The target is the CDI system lipoprotein BcpO from Burkholderiaceae.

Target sequence: MRNRLKQRCVVLALFALLAACQNVPPNAPPMPPPKPEMQPVLPNTFWVMGYWRWSGTQWTWIPGHLAPKP

Starting antibody Fv, numbered sequentially along its heavy chain (HC) and light chain (LC): VH: QVQLQQSGAELVRPGASVTLSCKASGYTYTGAVIHWVKQTPVHGLEWIGTILLYYGITAYNQKFKGKAILTAGKSSSTAYMELRSLTSEDSAVYYCTGPYGTFEYWGQGTLVTVSA VL: DVVMTQTPLSLPVSLGDQASISCRSSQSLLHSNGNTYLHWYLQKPGQSPNLLIYKVSGRYSGVPDRFSGSGSGTDFTLKISRVEAEDLGVYFCSQQVGVHITFGGGTKLEIK

Structure prediction before any mutation:
């Protein structure tokens, strides 16, 4: 019943999923490549990747951060 | 601009405890990560431990377990370190550093002097 | 713990010289995620340390391009192409791969 929408949002990798599920106008410039990040490591944590978010007018980089392991 | 402001110098007696503070400001995302580092002429720079301020989750250098206790302030970007059962070996400059997960910015340091 | 060994302990220079500082680790600093967690700091006289180089070769914000880092595995080098007076102080390396974060013993860059 809802096969096309579910596959596009569920199948994509985390940062690619975020890009695919945003409200991006058809005439927006292409999403830039991900920015290099330090990606520090610390026991009992994992790195949440940074990503590009469409602000309504431009791509804005949302930096990554450390979060506790579930 | 990121700033880490540490509390002032401490002169304390052996056997006492002291609590140092580190207020982090000027960073652009939540989840500040604060490391504490001890500096002495003999041992150089030694990592004490780390706290994720929002979560209150800590990791310690095994050498400092039982000596140092890291906590976070509830409503501010402030990290605290308690040093317990002080001895002359605890006399040092103590830095806080962070806030993004490595040692990007450093506080001005807090001198702790343990003297009879 | 990962032991970090810096050489030389003292590096006397004239202004304008090239300087080279070595850092060697007792274990590889390459993480399974593909990053190498070797960082460089400068502690100027009377000041706190400041981050210069992260992950071997990345210059942190505001660090002049005369600073460059290189190396892999267990062998790393910080180079300063033309030493200026503001570059004097103690340089430290650190690793953030092991269970405990550890630092090198420092290299003092000083006027000869």
């Amino acid at each position: 019943m809802r096969n096309r929408l579910k596959q596009r949002c569920v199948v994509l990798a985390l940062f690619a999923l975020l890009a695919a599920c945003q409200n991006v106008p058809p005439n927006a410039p292409p999403m830039p490549p991900p920015k290099p990040e330090m990606q520090p490591v610390l026991p009992n944590t994992f790195w949440v990747m940074g990503y590009w978010r469409w602000s309504g007018t431009q791509w804005t980089w949302i930096p990554g951060h450390l979060a506790p392991k579930p | 601009q990121v700033q880490l402001q540490q509390s002032g110098a401490e002169l304390v007696r052996p056997g006492a405890s002291v609590t140092l503070s580190c207020k982090a400001s000027g960073y652009t995302y939540t989840g500040a990560v604060i490391h504490w580092v001890k500096q002495t002429p003999v041992h150089g720079l030694e990592w004490i431990g780390t706290i994720l301020l929002y979560y209150g989750i800590t990791a310690y250098n095994q050498k400092f377990k039982g000596k140092a206790i890291l906590t976070a302030g509830k409503s501010s970007s402030t990290a605290y370190m308690e040093l317990r059962s002080l001895t002359s070996e605890d006399s040092a400059v103590y830095y806080c550093t962070g806030p993004y997960g490595t040692f990007e910015y450093w506080g001005q340091g807090t001198l702790v002097t343990v003297s009879a | 713990d990962v032991v970090m060994t810096q050489t030389p302990l003292s590096l006397p220079v004239s202004l304008g010289d090239q300087a080279s500082i070595s850092c060697r680790s007792s274990q590889s600093l390459l993480h399974s995620n593909g990053n190498t967690y070797l960082h460089w700091y400068l502690q100027k006289p009377g000041q706190s340390p400041n981050l210069l180089i992260y992950k071997v070769s990345g210059r942190y914000s505001g660090v002049p391009d005369r600073f460059s880092g290189s190396g892999s595995g267990t062998d790393f080098t910080l180079k300063i192409s033309r030493v200026e007076a503001e570059d004097l102080g103690v340089y430290f390396c650190s690793q953030q791969v092991g269970v405990h974060i550890t630092f090198g013993g420092g290299t003092k860059l000083e006027i000869k």

Every structure and effect on binding described here is a computer prediction rather than a measurement.

What happens with LC N33Y and LC Y37F? LC N33 grazes target Q39 and V41, while LC Y37 lies along Q39, P40 and V41 and hydrogen-bonds to the Q39 backbone. The variant is expected to be a weaker binder than its parent, the best design so far. It has no reliable pose; phenylalanine lacks the hydrogen-bonding hydroxyl, but either change could be responsible.

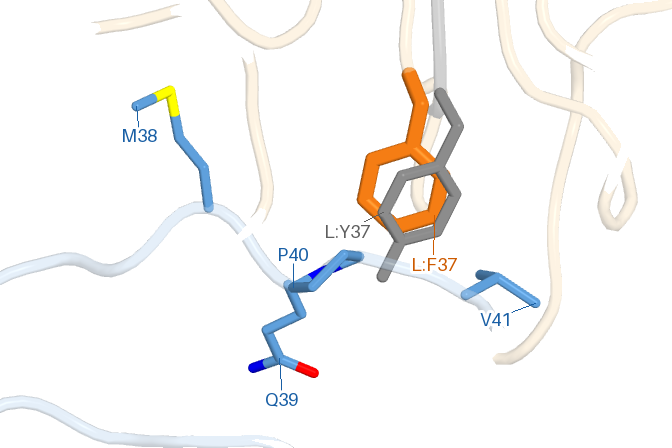
LC Y37F, with the old side chain gray, the new one orange, and target M38, Q39, P40 and V41 blue. The close-ups each come from a single predicted structure, whose polar contacts are dashed; only those that persist from model to model count as bonds in the text.

What if LC Y37F is paired with HC L52Y, replacing a leucine that brushes target L42, T45 and L66? Again a weaker binder is expected, with no dependable pose. Suspicion falls on the shared LC Y37F, although it is never tested alone.

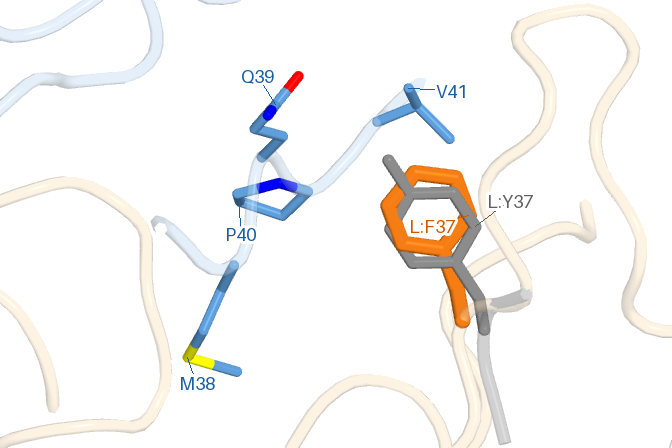
LC Y37F beside target M38, Q39, P40 and V41.

How do HC Y55F and HC G101E fare? The tyrosine rests on target P68, and the glycine skims P40 and L66. This variant is expected to bind more weakly and cannot be placed confidently. A charged side chain may fit poorly among the glycine's nonpolar neighbours.

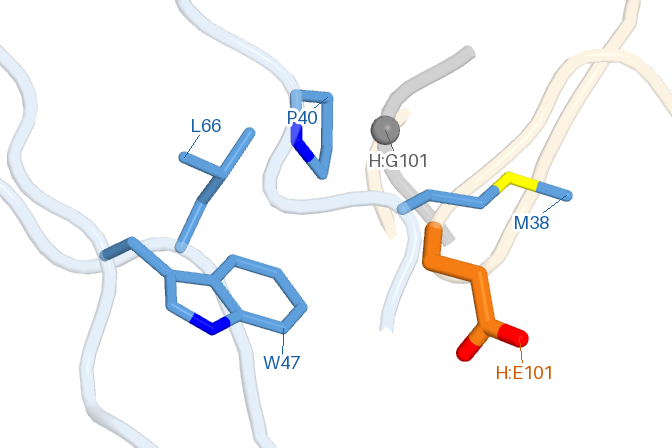
HC G101E laid onto the parent's pose, near target M38, P40, W47 and L66.

What about LC N33T and LC Y37M, back beside target Q39 and V41? Predicted binding is about the same, so the parent stays. Both new residues only graze the target, while HC L52 gains contact with target L66, HC A59 with P43, and LC H39 with M38. These gains may offset the losses, suggesting that the tyrosine's hydrogen bond is not indispensable.

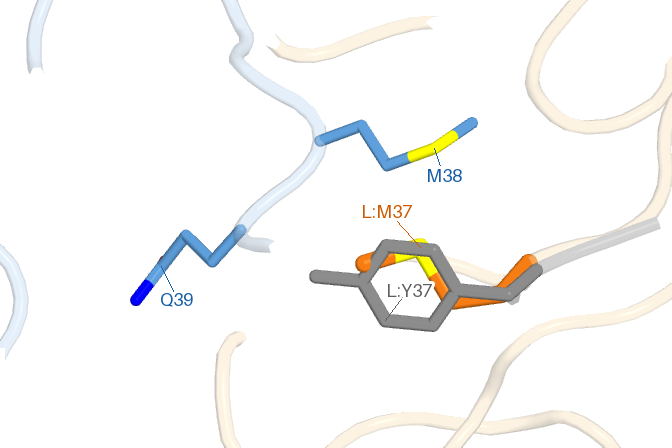
LC Y37M near target M38 and Q39, with the parent laid onto the new pose.

What follows from LC H31F and LC Y54G, where the histidine contacts target V41 and the tyrosine M38? The expectation is a weaker binder, without a trustworthy pose. Glycine may leave M38 less covered, though the bulkier phenylalanine could also contribute.

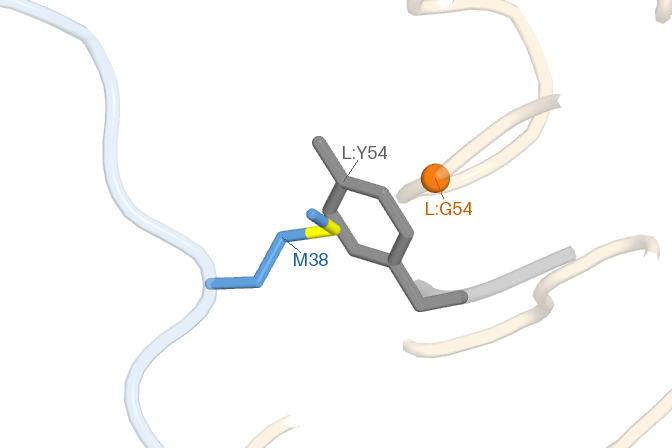
LC Y54G beside target M38.

Do HC I57V and LC K55R make a difference? The isoleucine touches target P68; the lysine lies against M38 and hydrogen-bonds to the E37 and M38 backbones. Expected binding is essentially unchanged, and neither change is kept. Valine and arginine reproduce those contacts, probably because each preserves the original chemistry.

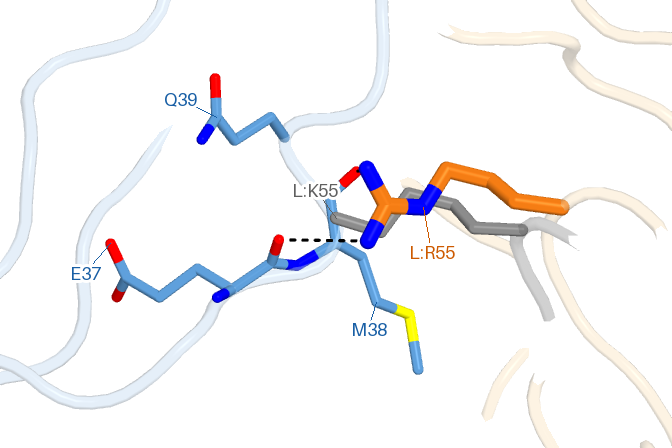
LC K55R with target E37, M38 and Q39.

What do HC G101M and HC E104L do? The glycine sits lightly by target P40 and L66, and the glutamate contacts M38. A weaker binder is predicted, its placement uncertain. Both variants that enlarge HC G101 lose ground, hinting at limited room, though each carries a second change.

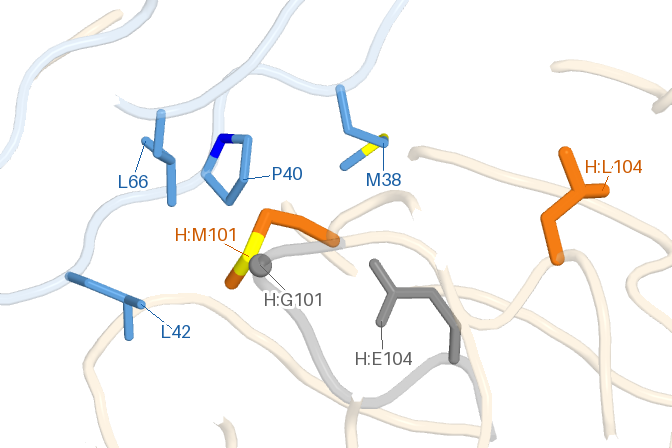
HC G101M and HC E104L with target M38, P40, L42 and L66.

How does the design respond to HC Y100A and LC Y54Q? The first tyrosine brushes target P40 and W47, and the second leans on M38. The variant is expected to bind about as well as the parent, which is retained. In a shifted pose, glutamine still meets M38 and HC P99 reaches target M38 and P40, so neither ring seems essential here.

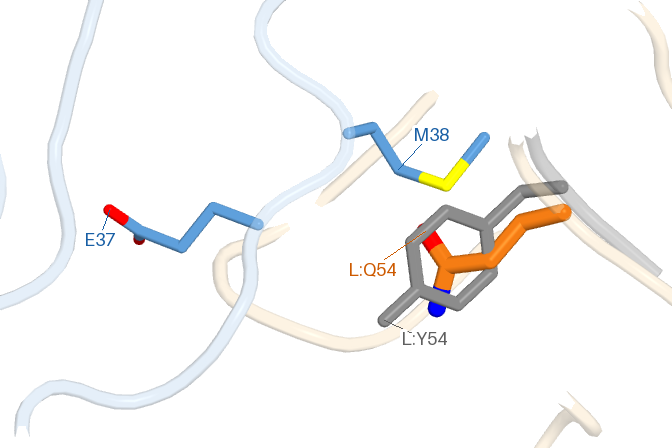
LC Y54Q near target E37 and M38, with the parent laid onto the new pose.

Where do LC K55P and LC V99I lead? The lysine bonds to the backbone of target E37 and M38, while the valine just reaches P43. Predicted binding holds level, and the parent stands. The pose moves, bringing proline onto target P36 and isoleucine onto V41, which may compensate for the lost hydrogen bonds.

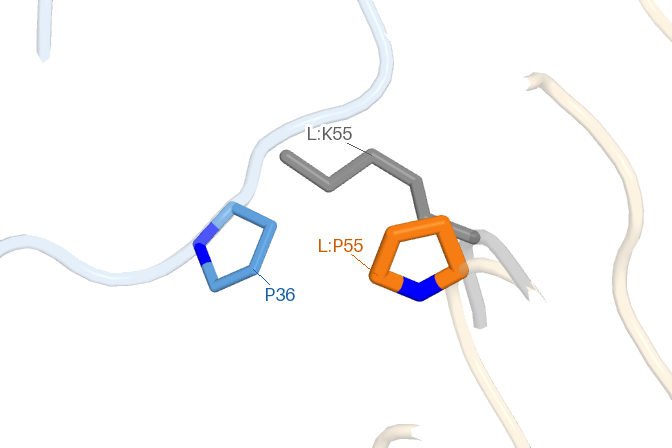
LC K55P beside target P36, with the parent laid onto the new pose.

What comes of HC Y29F and LC S57G? The tyrosine rests against target H65, and the serine has no lasting contact. A comparable binder is expected, so the pair is set aside. Phenylalanine keeps the H65 contact, suggesting that the ring suffices, although LC Q96 loses its hydrogen bond to target V41.

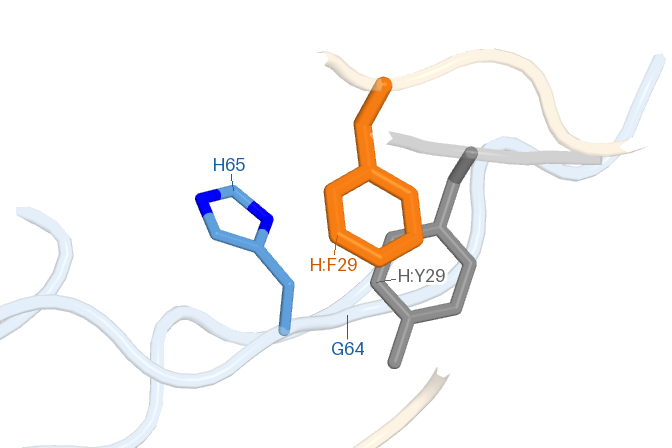
HC Y29F with target G64 and H65.

And LC S57Y with LC Y60L, changing that same serine and a tyrosine that contacts target M38? Expected binding again matches the parent, which remains in place. The new tyrosine finds no steady partner and leucine only skims M38, so the old ring may contribute little.

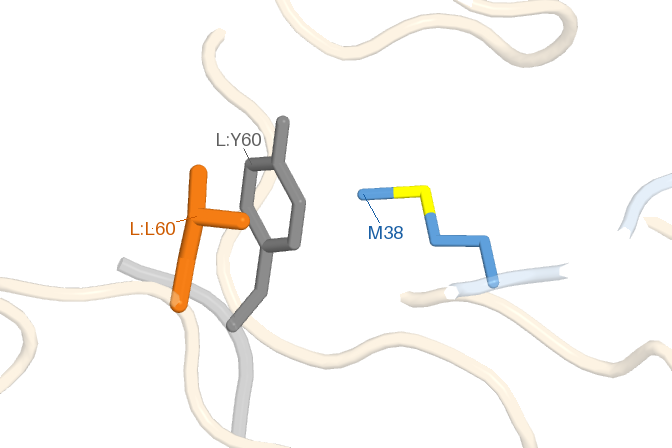
LC Y60L beside target M38.

What is the effect of HC Y29D and HC V33P, whose original residues touch target H65 and L66 respectively? The variant is expected to be a weaker binder, and no clear pose emerges. Aspartate trades a ring for a charge and proline constrains the backbone; either might disturb this loop.

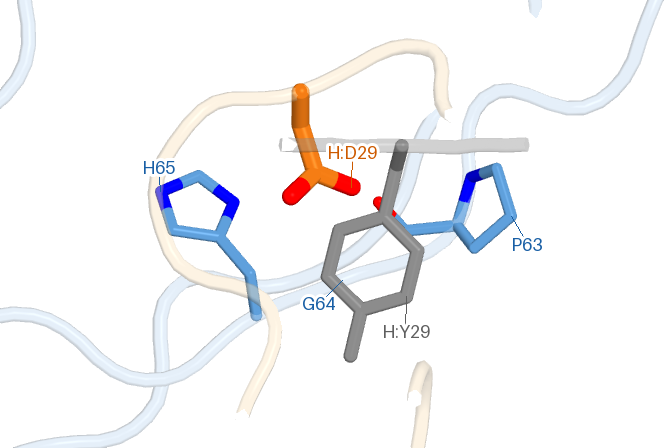
HC Y29D near target P63, G64 and H65.

How about HC A32L and LC Y54P? The alanine has no steady target contact, while the tyrosine lies against target M38. This variant is expected to be a far stronger binder and becomes the parent. Leucine makes no lasting contact either, and proline still meets M38. HC P99 gains target M38 and P40, and HC L52 gains L66, while HC T102 and HC E104 release M38. The same shifts accompany the earlier LC Y54Q variant without benefit, so contacts do not explain the gain, and neither change can claim it alone.

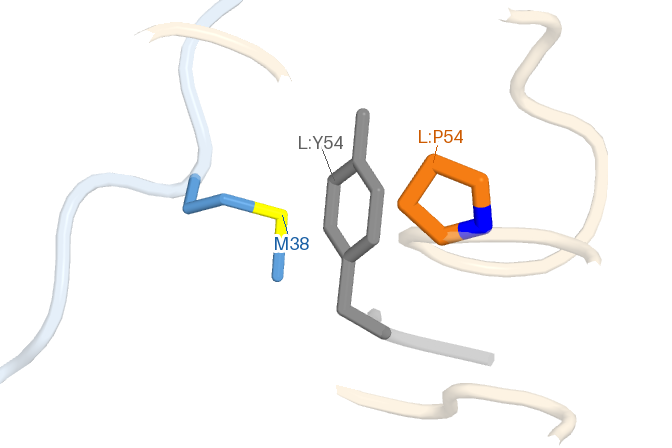
LC Y54P beside target M38.

What happens on adding HC P99D and HC F103H? The proline contacts target M38 and P40, and the phenylalanine grazes M38. A stronger binder is expected, and both changes carry forward. The new, more polar residues keep those contacts, while HC V33 switches from target L66 to P40 and HC I57 reaches T45. The loops may settle differently, but the cause is unclear.

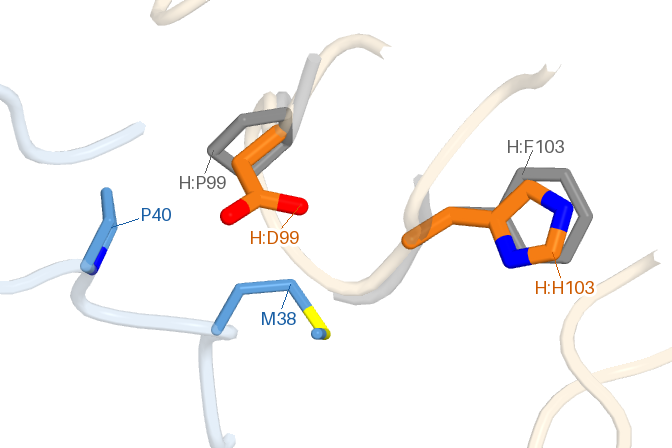
HC P99D and HC F103H with target M38 and P40.

How do HC Y55N and HC E104Q play out? The tyrosine sits on target P68, and the glutamate now only brushes M38. The result is expected to bind more strongly and is the new parent. Both amides touch those partners only lightly, but HC Y29 gains target I62 and P63, and HC T30 gains H65. Removing a bulky ring or a charge may let the heavy chain seat better.

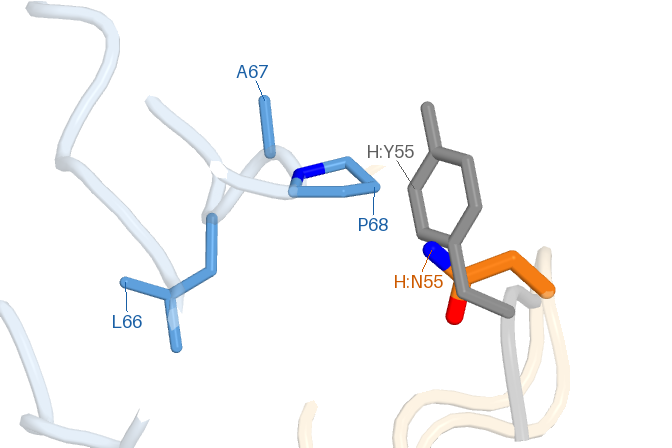
HC Y55N near target L66, A67 and P68.

What of HC Y54F and HC T102V? This tyrosine hydrogen-bonds to the backbone of target L66, and the threonine contacts K35 and E37. A weaker binder is expected, so both are dropped. Valine adds contact with target P36, but phenylalanine has no steady contact, making the missing tyrosine hydroxyl a plausible cause.

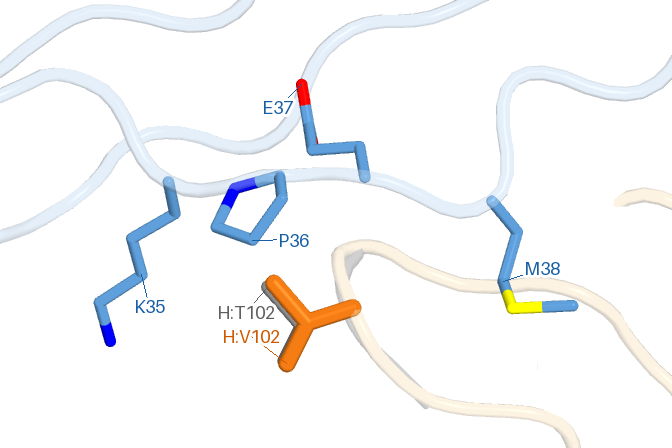
HC T102V with target K35, P36, E37 and M38.

What results from HC V33K and LC V97G? The first valine rests on target P40, and the second skims V41. This variant is expected to be a far weaker binder, with no reliable pose. A long, charged lysine probably suits this nonpolar patch poorly, though the glycine may also matter.

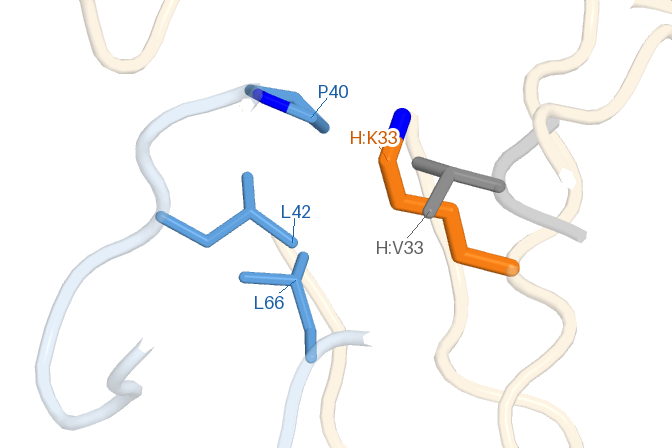
HC V33K near target P40, L42 and L66.

The best design carries HC A32L, HC Y55N, HC P99D, HC F103H, HC E104Q and LC Y54P. It is expected to be a far stronger binder than the start, with a confidently modelled interface.

Final sequence: VH: QVQLQQSGAELVRPGASVTLSCKASGYTYTGLVIHWVKQTPVHGLEWIGTILLYNGITAYNQKFKGKAILTAGKSSSTAYMELRSLTSEDSAVYYCTGDYGTHQYWGQGTLVTVSA VL: DVVMTQTPLSLPVSLGDQASISCRSSQSLLHSNGNTYLHWYLQKPGQSPNLLIPKVSGRYSGVPDRFSGSGSGTDFTLKISRVEAEDLGVYFCSQQVGVHITFGGGTKLEIK

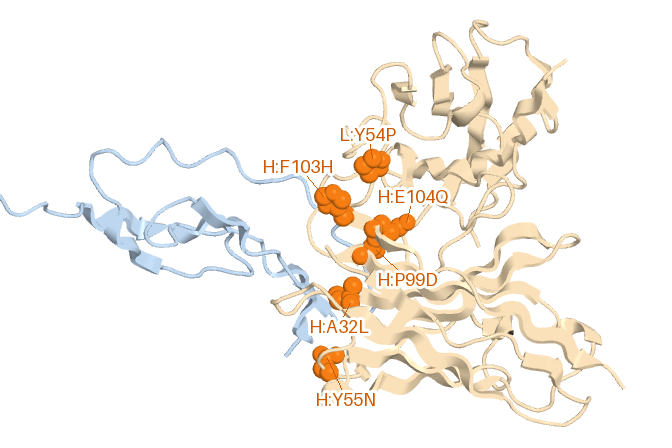
The final complex, with the target pale blue, the binder pale orange, and side chains that differ from the start as orange spheres.

The predictions favor a binder that surrounds target M38, here with LC H39, LC L51, LC P54, LC K55 and HC D99; a large ring at LC position 54 is unnecessary. They also favor hydrogen-bond partners for the target's backbone: LC K55 for E37, the HC G101 backbone for M38, LC Y37 for Q39 and HC Y54 for L66. Aliphatic side chains suit the nonpolar surface, with HC V33 on target P40, HC L52 on L42 and L66, and HC I57 on P68, while the ring of HC Y29 covers I62 and P63. Polar residues are favored at HC positions 55, 99, 103 and 104, in the pairs tested.

Because every change comes with a partner, the warnings are tentative. The predictions argue against enlarging HC G101, placing lysine or proline at HC V33, putting aspartate at HC Y29, reducing LC Y54 to glycine, or swapping LC Y37 or HC Y54 for phenylalanine.